Minibinder edits against a Streptococcus rhamnosyl transferase

The target is alpha-L-Rha alpha-1,3-L-rhamnosyl transferase from Streptococcus.

Target sequence: MKHSKADYYFFSDQDDIWLEDKLAVTLAEAQKHDNQKPLLVYTDLKVVDRELNVLHESMIKTQSDHANTELVQELTENTVTGGTAMINHALAELWTSTEDLLMHDWYLALLASALGTLVYVNYPTELYRQHDANVLGARTWSKRMKNWIKPHKLVEKYWWLISASQTQARFLLDTDLSPENKELVEQFTTILDKPLFQRIRTLRKYGLRKNRAFHTFVFRTLIITKFGYRRNK

Starting binder sequence: MKKIKIFFRGMILSVEKEGDKWSNKAPVKLRIERLKSKKKKKKPVLKEFKADNLKEIFKIVKSIQSAAKKLSKEEDEDE

The two are predicted to dock like this:
């Protein structure tokens, strides 16, 4: 069987609810960029209940600043919203599935930001169905109470994400990174092996951060103090 | 010619357009392929259509999403 390439690739899960202009909006943006370099275009979402009533007109406005597409930010936090991602052929050729990836759309965003272009379009092209908002509120309250009572589990979740993001970032080192981007990725993936003052200097020099100030404070404090850090493989 | 692929579970929609740029008004050619089943007895099914614009493609996408959902259920029941 002969496999033909395409210029652009879209992905749809069975539960995705596409808006009518998704293809037109996404393709119009894609055509503005150098197609010989990796490209990922992603968009906003509308948040809806299970009856498709709009709860929020913009997911980006209710979440963190997911419009930030810099590599230094993508290393620590995914900004790509669900199934809104479209990639070009140059990016598709770089992608190799691995079982160690935290999220495949996050890794595609990393590749685009590191080797080409990661682009956010401030326009909703899909509906994101928030599962049982009223029922979820009751269940979420119980879950939040457990986390509030057991703050060490919250620290474990932060460390899990830091470790997973470092593992994911190490796959970038197998690509043809610019010297600047290679240094940034190497510093992020090795920061926990450094002595205290070098960890502080590295955070400052390379600007390692998350999108929100509170999450950045927690992230940097954990990197500096290694509080609750377990030295696993 | 410009080509896009839309990946659904179990199916691929290929959309082909003559010319260099995508627009909402240009006619397109559509090709639907069914991916192989776990049983390996099923062969890809190739169907070709024409659509007058991207809006018609959206309607076809909605139909394929429904078919992919049914195909997903059949695979779960086979196991």
């Amino acid at each position: 069987m002969k496999h033909s390439k395409a210029d652009y690739y879209f992905f749809s899960d069975q539960d995705d609810i596409w808006l009518e202009d998704k293809l037109a909006v996404t393709l119009a943006e894609a055509q503005k960029h150098d197609n010989q370099k990796p490209l990922l275009v992603y968009t906003d979402l509308k948040v809806v209940d299970r009856e498709l009533n709009v709860l929020h007109e913009s997911m980006i406005k209710t979440q963190s600043d997911h419009a930030n597409t810099e590599l230094v930010q993508e290393l620590t936090e995914n900004t790509v919203t669900g199934g809104t991602a479209m990639i070009n052929h140059a990016l598709a050729e770089l992608w190799t599935s691995t079982e160690d990836l935290l999220m495949h759309d996050w890794y595609l965003a990393l590749l685009a930001s590191a080797l080409g272009t990661l682009v956010y379009v401030n326009y909703p092209t899909e509906l994101y169905r928030q599962h049982d908002a009223n029922v979820l509120g009751a269940r979420t309250w119980s879950k939040r109470m457990k986390n509030w009572i057991k703050p060490h589990k919250l620290v474990e979740k932060y460390w899990w994400l830091i470790s997973a993001s470092q593992t994911q970032a190490r796959f970038l080192l197998d690509t043809d990174l610019s010297p600047e981007n290679k240094e940034l990725v190497e510093q992020f993936t090795t920061i926990l092996d450094k002595p205290l003052f070098q960890r502080i200097r590295t955070l400052r020099k390379y600007g390692l951060r998350k999108n929100r100030a509170f999450h950045t404070f927690v992230f940097r404090t954990l990197i500096i103090t290694k509080f609750g850090y377990r030295r696993n493989k | 010619m410009k080509k896009i692929k839309i990946f659904f579970r179990g199916m691929i929609l290929s959309v082909e357009k003559e010319g260099d740029k995508w627009s909402n008004k240009a006619p397109v050619k559509l090709r639907i392929e069914r991916l192989k089943s776990k049983k390996k007895k099923k062969k890809p099914v190739l169907k070709e259509f024409k659509a007058d614009n991207l809006k018609e493609i959206f309607k076809i996408v909605k139909s394929i999403q429904s078919a992919a959902k049914k195909l997903s259920k059949e695979e779960d029941e086979d196991e």

All structures here, and all judgments of how an edit affects binding, are computed rather than measured.

Round 1 makes the edit F8→G in the binder's first strand, where the phenylalanine rests against target S12. The variant is predicted to bind worse and is dropped. Glycine only grazes S12. Losing the ring probably costs packing, and glycine's flexibility may also loosen the strand.

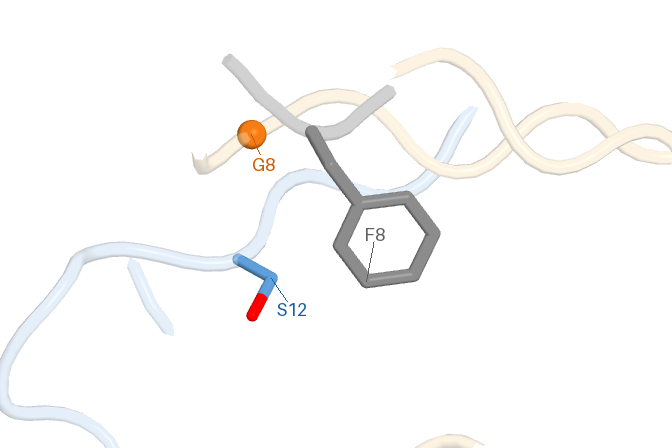
Binder edit F8→G beside target S12, with the old side chain in gray, the new residue in orange and target residues in blue. Here and below, any dashes link polar atoms that lie close in one sampled model; only those that persist from model to model count as bonds in the text.

Round 2 tries K62→Q in the binder's first helix, where the lysine just brushes target I17 and W18. The edited binder outperforms the starting design in predicted binding and becomes the parent sequence. Q62 makes no consistent target contact in this model, but binder Q65 gains a hydrogen bond to the backbone of target D16, so the benefit may be indirect.

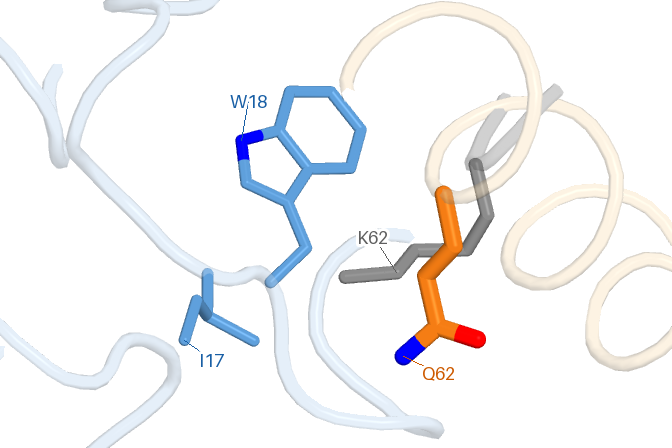
Binder edit K62→Q with target I17 and W18.

Round 3 combines K5→E, I6→F, F8→W and D20→I. Binder K5 contacts target S4 and A6 and pairs its backbone with target Y8 and F10. Binder I6 sits against target F10, W18 and L23, F8 meets target S12, and loop residue D20 skims target Q31. Swapping these in is expected to leave a far weaker binder, so the parent sequence stays. The backbone pairing survives and W8 still meets S12, while I20 has no regular partner. Binder F6 and I57 lose target L23, and binder W22 loses Q31. The larger side chains may disturb the fit, but no single edit can be blamed.

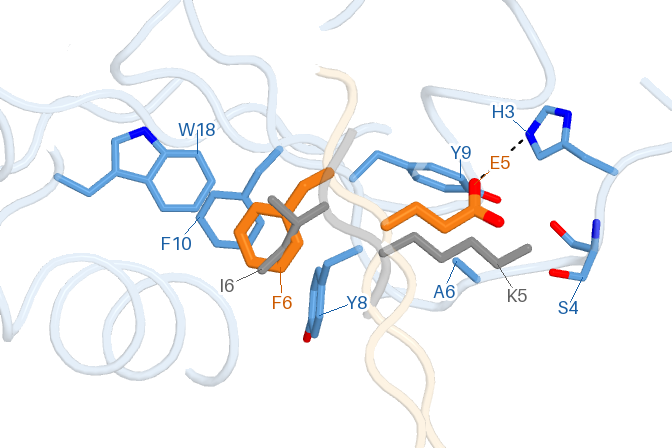
Binder edits K5→E and I6→F with target S4, A6, Y8, Y9, F10 and W18.

Round 4 tests I4→Q, at a strand position nestled against target Y8, F10, L23 and L27. The edit badly hurts predicted binding and is discarded. Q4 holds no lasting contact, and the binder settles in a different pose. A polar amide probably suits this hydrophobic patch poorly, since burying it leaves hydrogen-bonding groups unsatisfied.

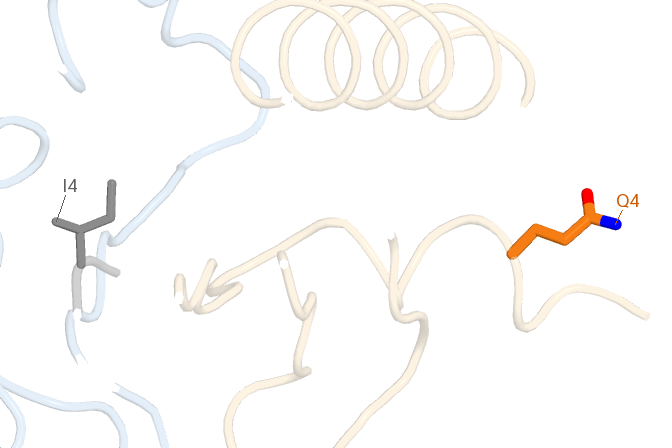
Binder edit I4→Q, with the old binder laid onto the new pose and no target residue near enough to draw.

Round 5 makes W22→F in a binder loop. The tryptophan lies against target L27 and Q31, with a backbone hydrogen bond to Q31. By the model's account the edit likely has little effect on binding, and the parent sequence stays. F22 keeps L27 and the hydrogen bond, and trades packing against Q31 for target Y8. A smaller aromatic ring seems sufficient here.

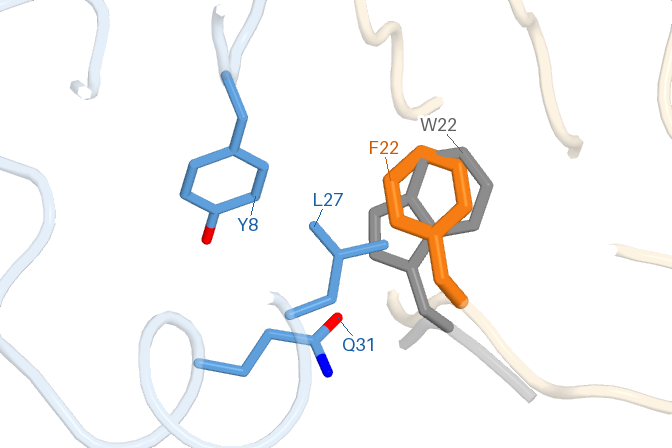
Binder edit W22→F with target Y8, L27 and Q31.

Round 6 combines I6→M in the strand with V61→L, Q65→M and K69→E in the helix. Binder I6 touches target F10, W18 and L23, and V61 also touches W18. Binder Q65 hydrogen-bonds to target S12 and the D16 backbone, and K69 sits near the like charge of target R129. With these edits, predicted binding gets far worse, and none is kept. E69 forms a salt bridge with R129 and M65 reaches W18, but M6 loses L23 and L61 loses W18. Poorer hydrophobic packing may outweigh the new charge pair, though the effects are not separated.

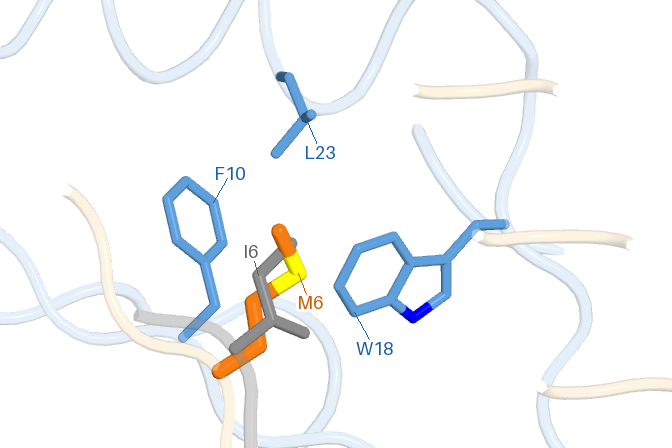
Binder edit I6→M with target F10, W18 and L23.

Round 7 takes Q65→M alone, replacing the amide that bonds to target S12 and D16. The variant shows no clear predicted gain or loss, and is not adopted. M65 leans on target W18, while binder Q62 and K69 gain hydrogen bonds to the target backbone at W18 and D16, which may offset the lost bonds. The drop in round 6 therefore probably involves its other edits.

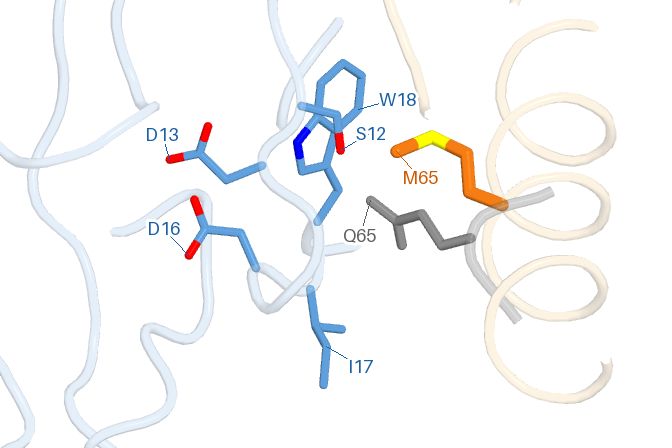
Binder edit Q65→M with target S12, D13, D16, I17 and W18.

Round 8 tries F7→D. This strand residue lays its ring against target Y9 and F11 and pairs its backbone with target F10 and S12. The binder carrying D7 falls far short of the parent sequence in modelled binding and is set aside. The backbone bonds remain but the ring contacts vanish, suggesting that strand pairing needs side-chain support. Aspartate also puts a charge beside aromatic rings and is generally a poor strand former.

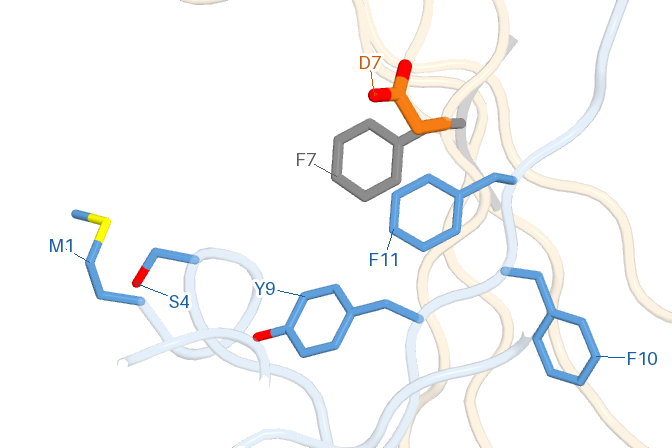
Binder edit F7→D with target M1, S4, Y9, F10 and F11.

Round 9 makes K2→L near the start of the strand, where the lysine hardly reaches target D7. The swap is predicted to give a stronger binder, which becomes the parent sequence. L2 lies against target D7 and Y8, plausibly extending the packing along the strand with a more hydrophobic side chain.

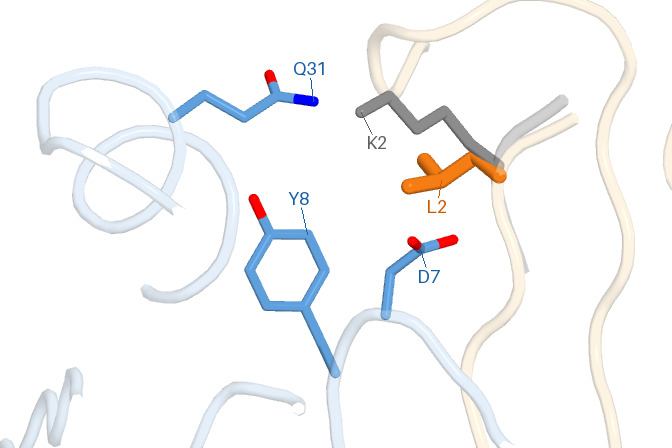
Binder edit K2→L with target D7, Y8 and Q31.

Round 10 turns to K69→R, at the helix lysine close to target R129. The edit hurts predicted binding and is not kept. R69 retains the positive charge and rests against target I17, while binder I6 loses target L23. That distant loss may matter, but the contacts give no clear explanation.

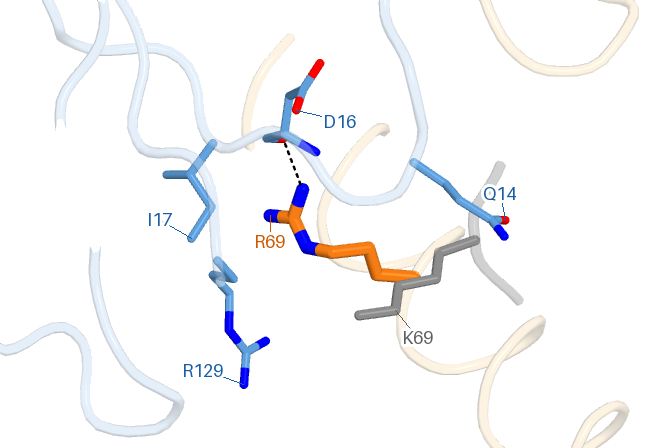
Binder edit K69→R with target Q14, D16, I17 and R129.

Round 11 combines I4→V, K5→I, K36→L and F58→Y. Binder I4 touches target Y8, F10 and L27, and K5 touches target S4, A6 and Y9. Loop residue K36 has no stable target contact, and helix residue F58 covers target W18, L19 and E20. The model suggests binding is about unchanged, so the parent sequence stays. V4 and I5 preserve their packing, though the hydrogen bond to S4 goes. L36 remains free of the target, and Y58 loses W18. Valine and isoleucine both favor strands, which may help explain the tolerance.

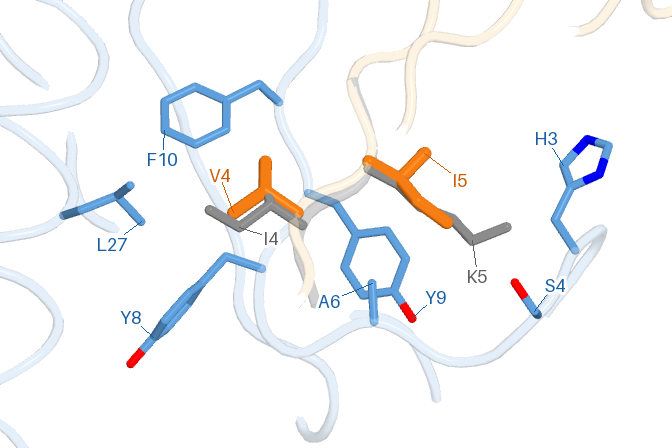
Binder edits K5→I and I4→V with target S4, A6, Y8, Y9, F10 and L27.

Round 12 tests K55→R in the helix, where the lysine only grazes target E20. Predicted binding stays about where it was, and the edit is not carried forward. R55 lies against E20 and forms a salt bridge with it, but binder I6 and L54 lose target L23. These changes may cancel, and salt bridges open to water often add little.

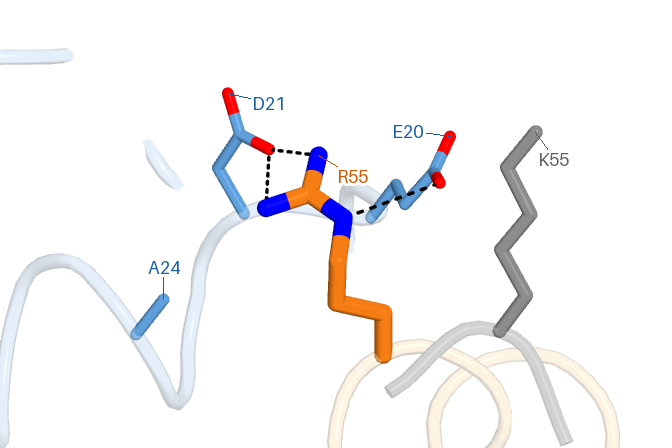
Binder edit K55→R with target E20, D21 and A24.

Round 13 combines I4→A, K39→R, K55→R and F58→M. Binder I4 meets target Y8, F10 and L27, and loop residue K39 has no persistent target partner. Binder K55 brushes target E20, and F58 covers target W18, L19 and E20. This variant is predicted to bind better and becomes the parent sequence. A4 touches its patch only lightly, and R39 stays unengaged. R55 lies against E20 and forms a salt bridge with target D21, while M58 keeps W18 and E20 and reaches target L23. Flexible methionine and a smaller residue at position 4 may let the helix seat better. K55→R alone was neutral, so the gain probably needs other members of the set, but none is isolated.

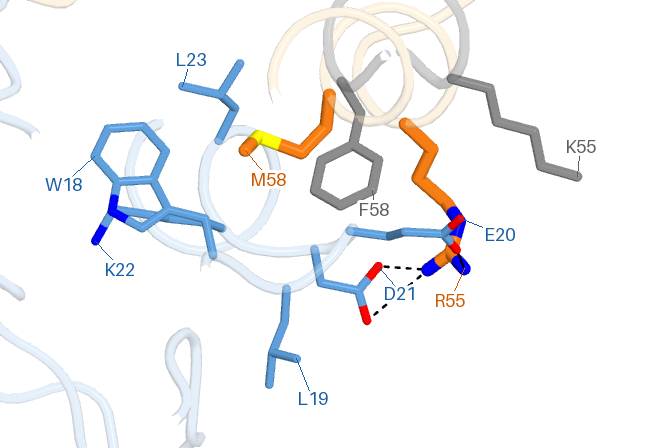
Binder edits F58→M and K55→R with target W18, L19, E20, D21 and L23.

Round 14 applies L2→K, A4→I, R55→K and Q62→K, all returns to starting residues. Binder L2 now only skims target D7, and A4 skims target A6, Y8, F10 and L27. Binder R55 engages target E20 and D21, and Q62 hydrogen-bonds to the backbone of target W18. The edited binder underperforms the parent sequence in predicted binding and is dropped. I4 restores fuller packing, and K2 and K62 keep their predecessors' contacts, but K55 lacks the D21 salt bridge. That loss may contribute, as may undoing the edits that helped individually in rounds 2 and 9.

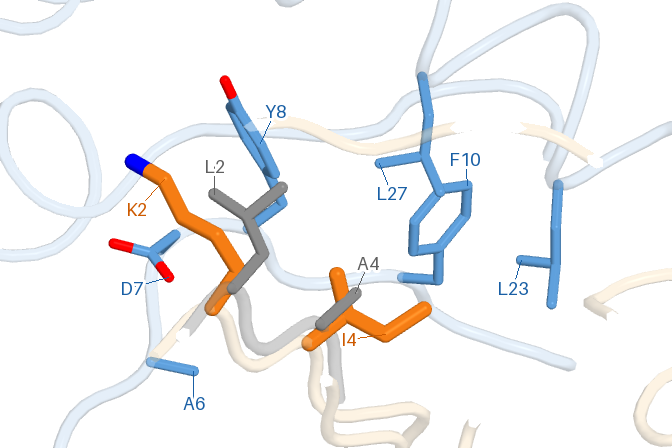
Binder edits A4→I and L2→K with target A6, D7, Y8, F10, L23 and L27.

Round 15 tries K69→R on the current parent sequence, where the lysine touches target D15 and hydrogen-bonds to the backbone of target D16. The swap is expected to leave a roughly equal binder and is not adopted. R69 keeps the D16 bond but leaves D15, and binder R9 gains a hydrogen bond to target Q14. The contrast with round 10 suggests that this edit's effect depends on the surrounding sequence.

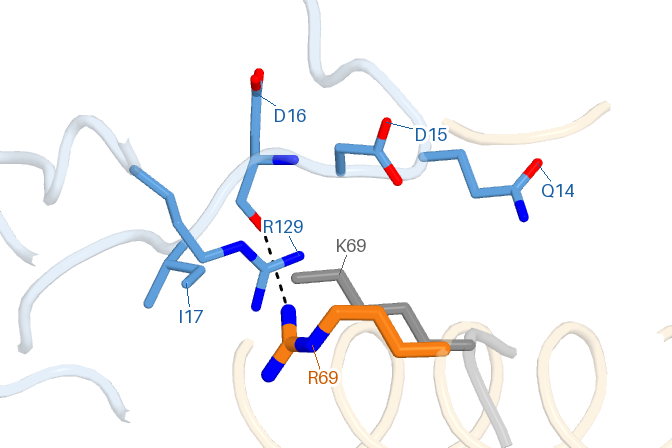
Binder edit K69→R with target Q14, D15, D16, I17 and R129.

The best design is the one from round 13, carrying K2→L, I4→A, K39→R, K55→R, F58→M and K62→Q. It is predicted to bind far better than the starting design, and its interface is modelled with confidence.

Final binder sequence: MLKAKIFFRGMILSVEKEGDKWSNKAPVKLRIERLKSKRKKKKPVLKEFKADNLREIMKIVQSIQSAAKKLSKEEDEDE

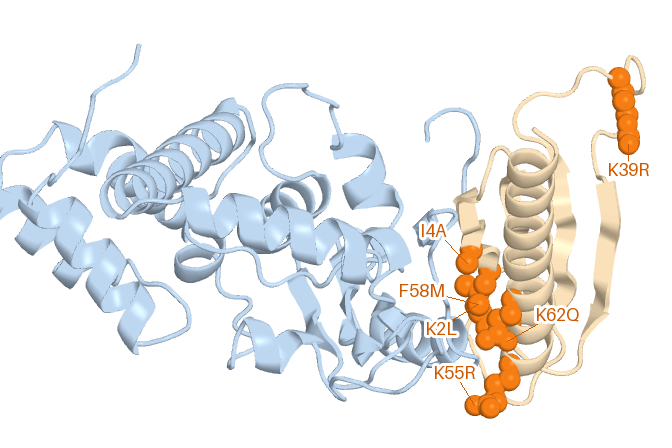
The final complex, with the target in pale blue, the binder in pale orange and side chains that differ from the start as orange spheres.

The predictions favor a binder strand that pairs through positions 3, 5 and 7 with the target backbone from D7 to S12, supported by nonpolar side chains. That means an aromatic ring at binder position 7 for target Y9 and F11, isoleucine at 6 for target F10, W18 and L23, phenylalanine over glycine at 8, and leucine over lysine at 2. Position 4 appears to need nonpolar character more than bulk, and loop position 22 accepts tryptophan or phenylalanine beside target L27.

On the binder helix, the favored design sets L54, M58 and V61 against the surface formed by target W18, L23 and L27. It places R55 and K59 by acidic target D21 and E20, and Q62 by the backbone of target W18. Support for A4, R55 and M58 comes only from combined edits. The predictions argue against glutamine at position 4 and aspartate at 7, and give no reason to put arginine at 69. Replacing I6 also looks risky, though it was tested only alongside other edits. An added salt bridge does not by itself ensure better predicted binding, so hydrophobic packing is the first thing to preserve.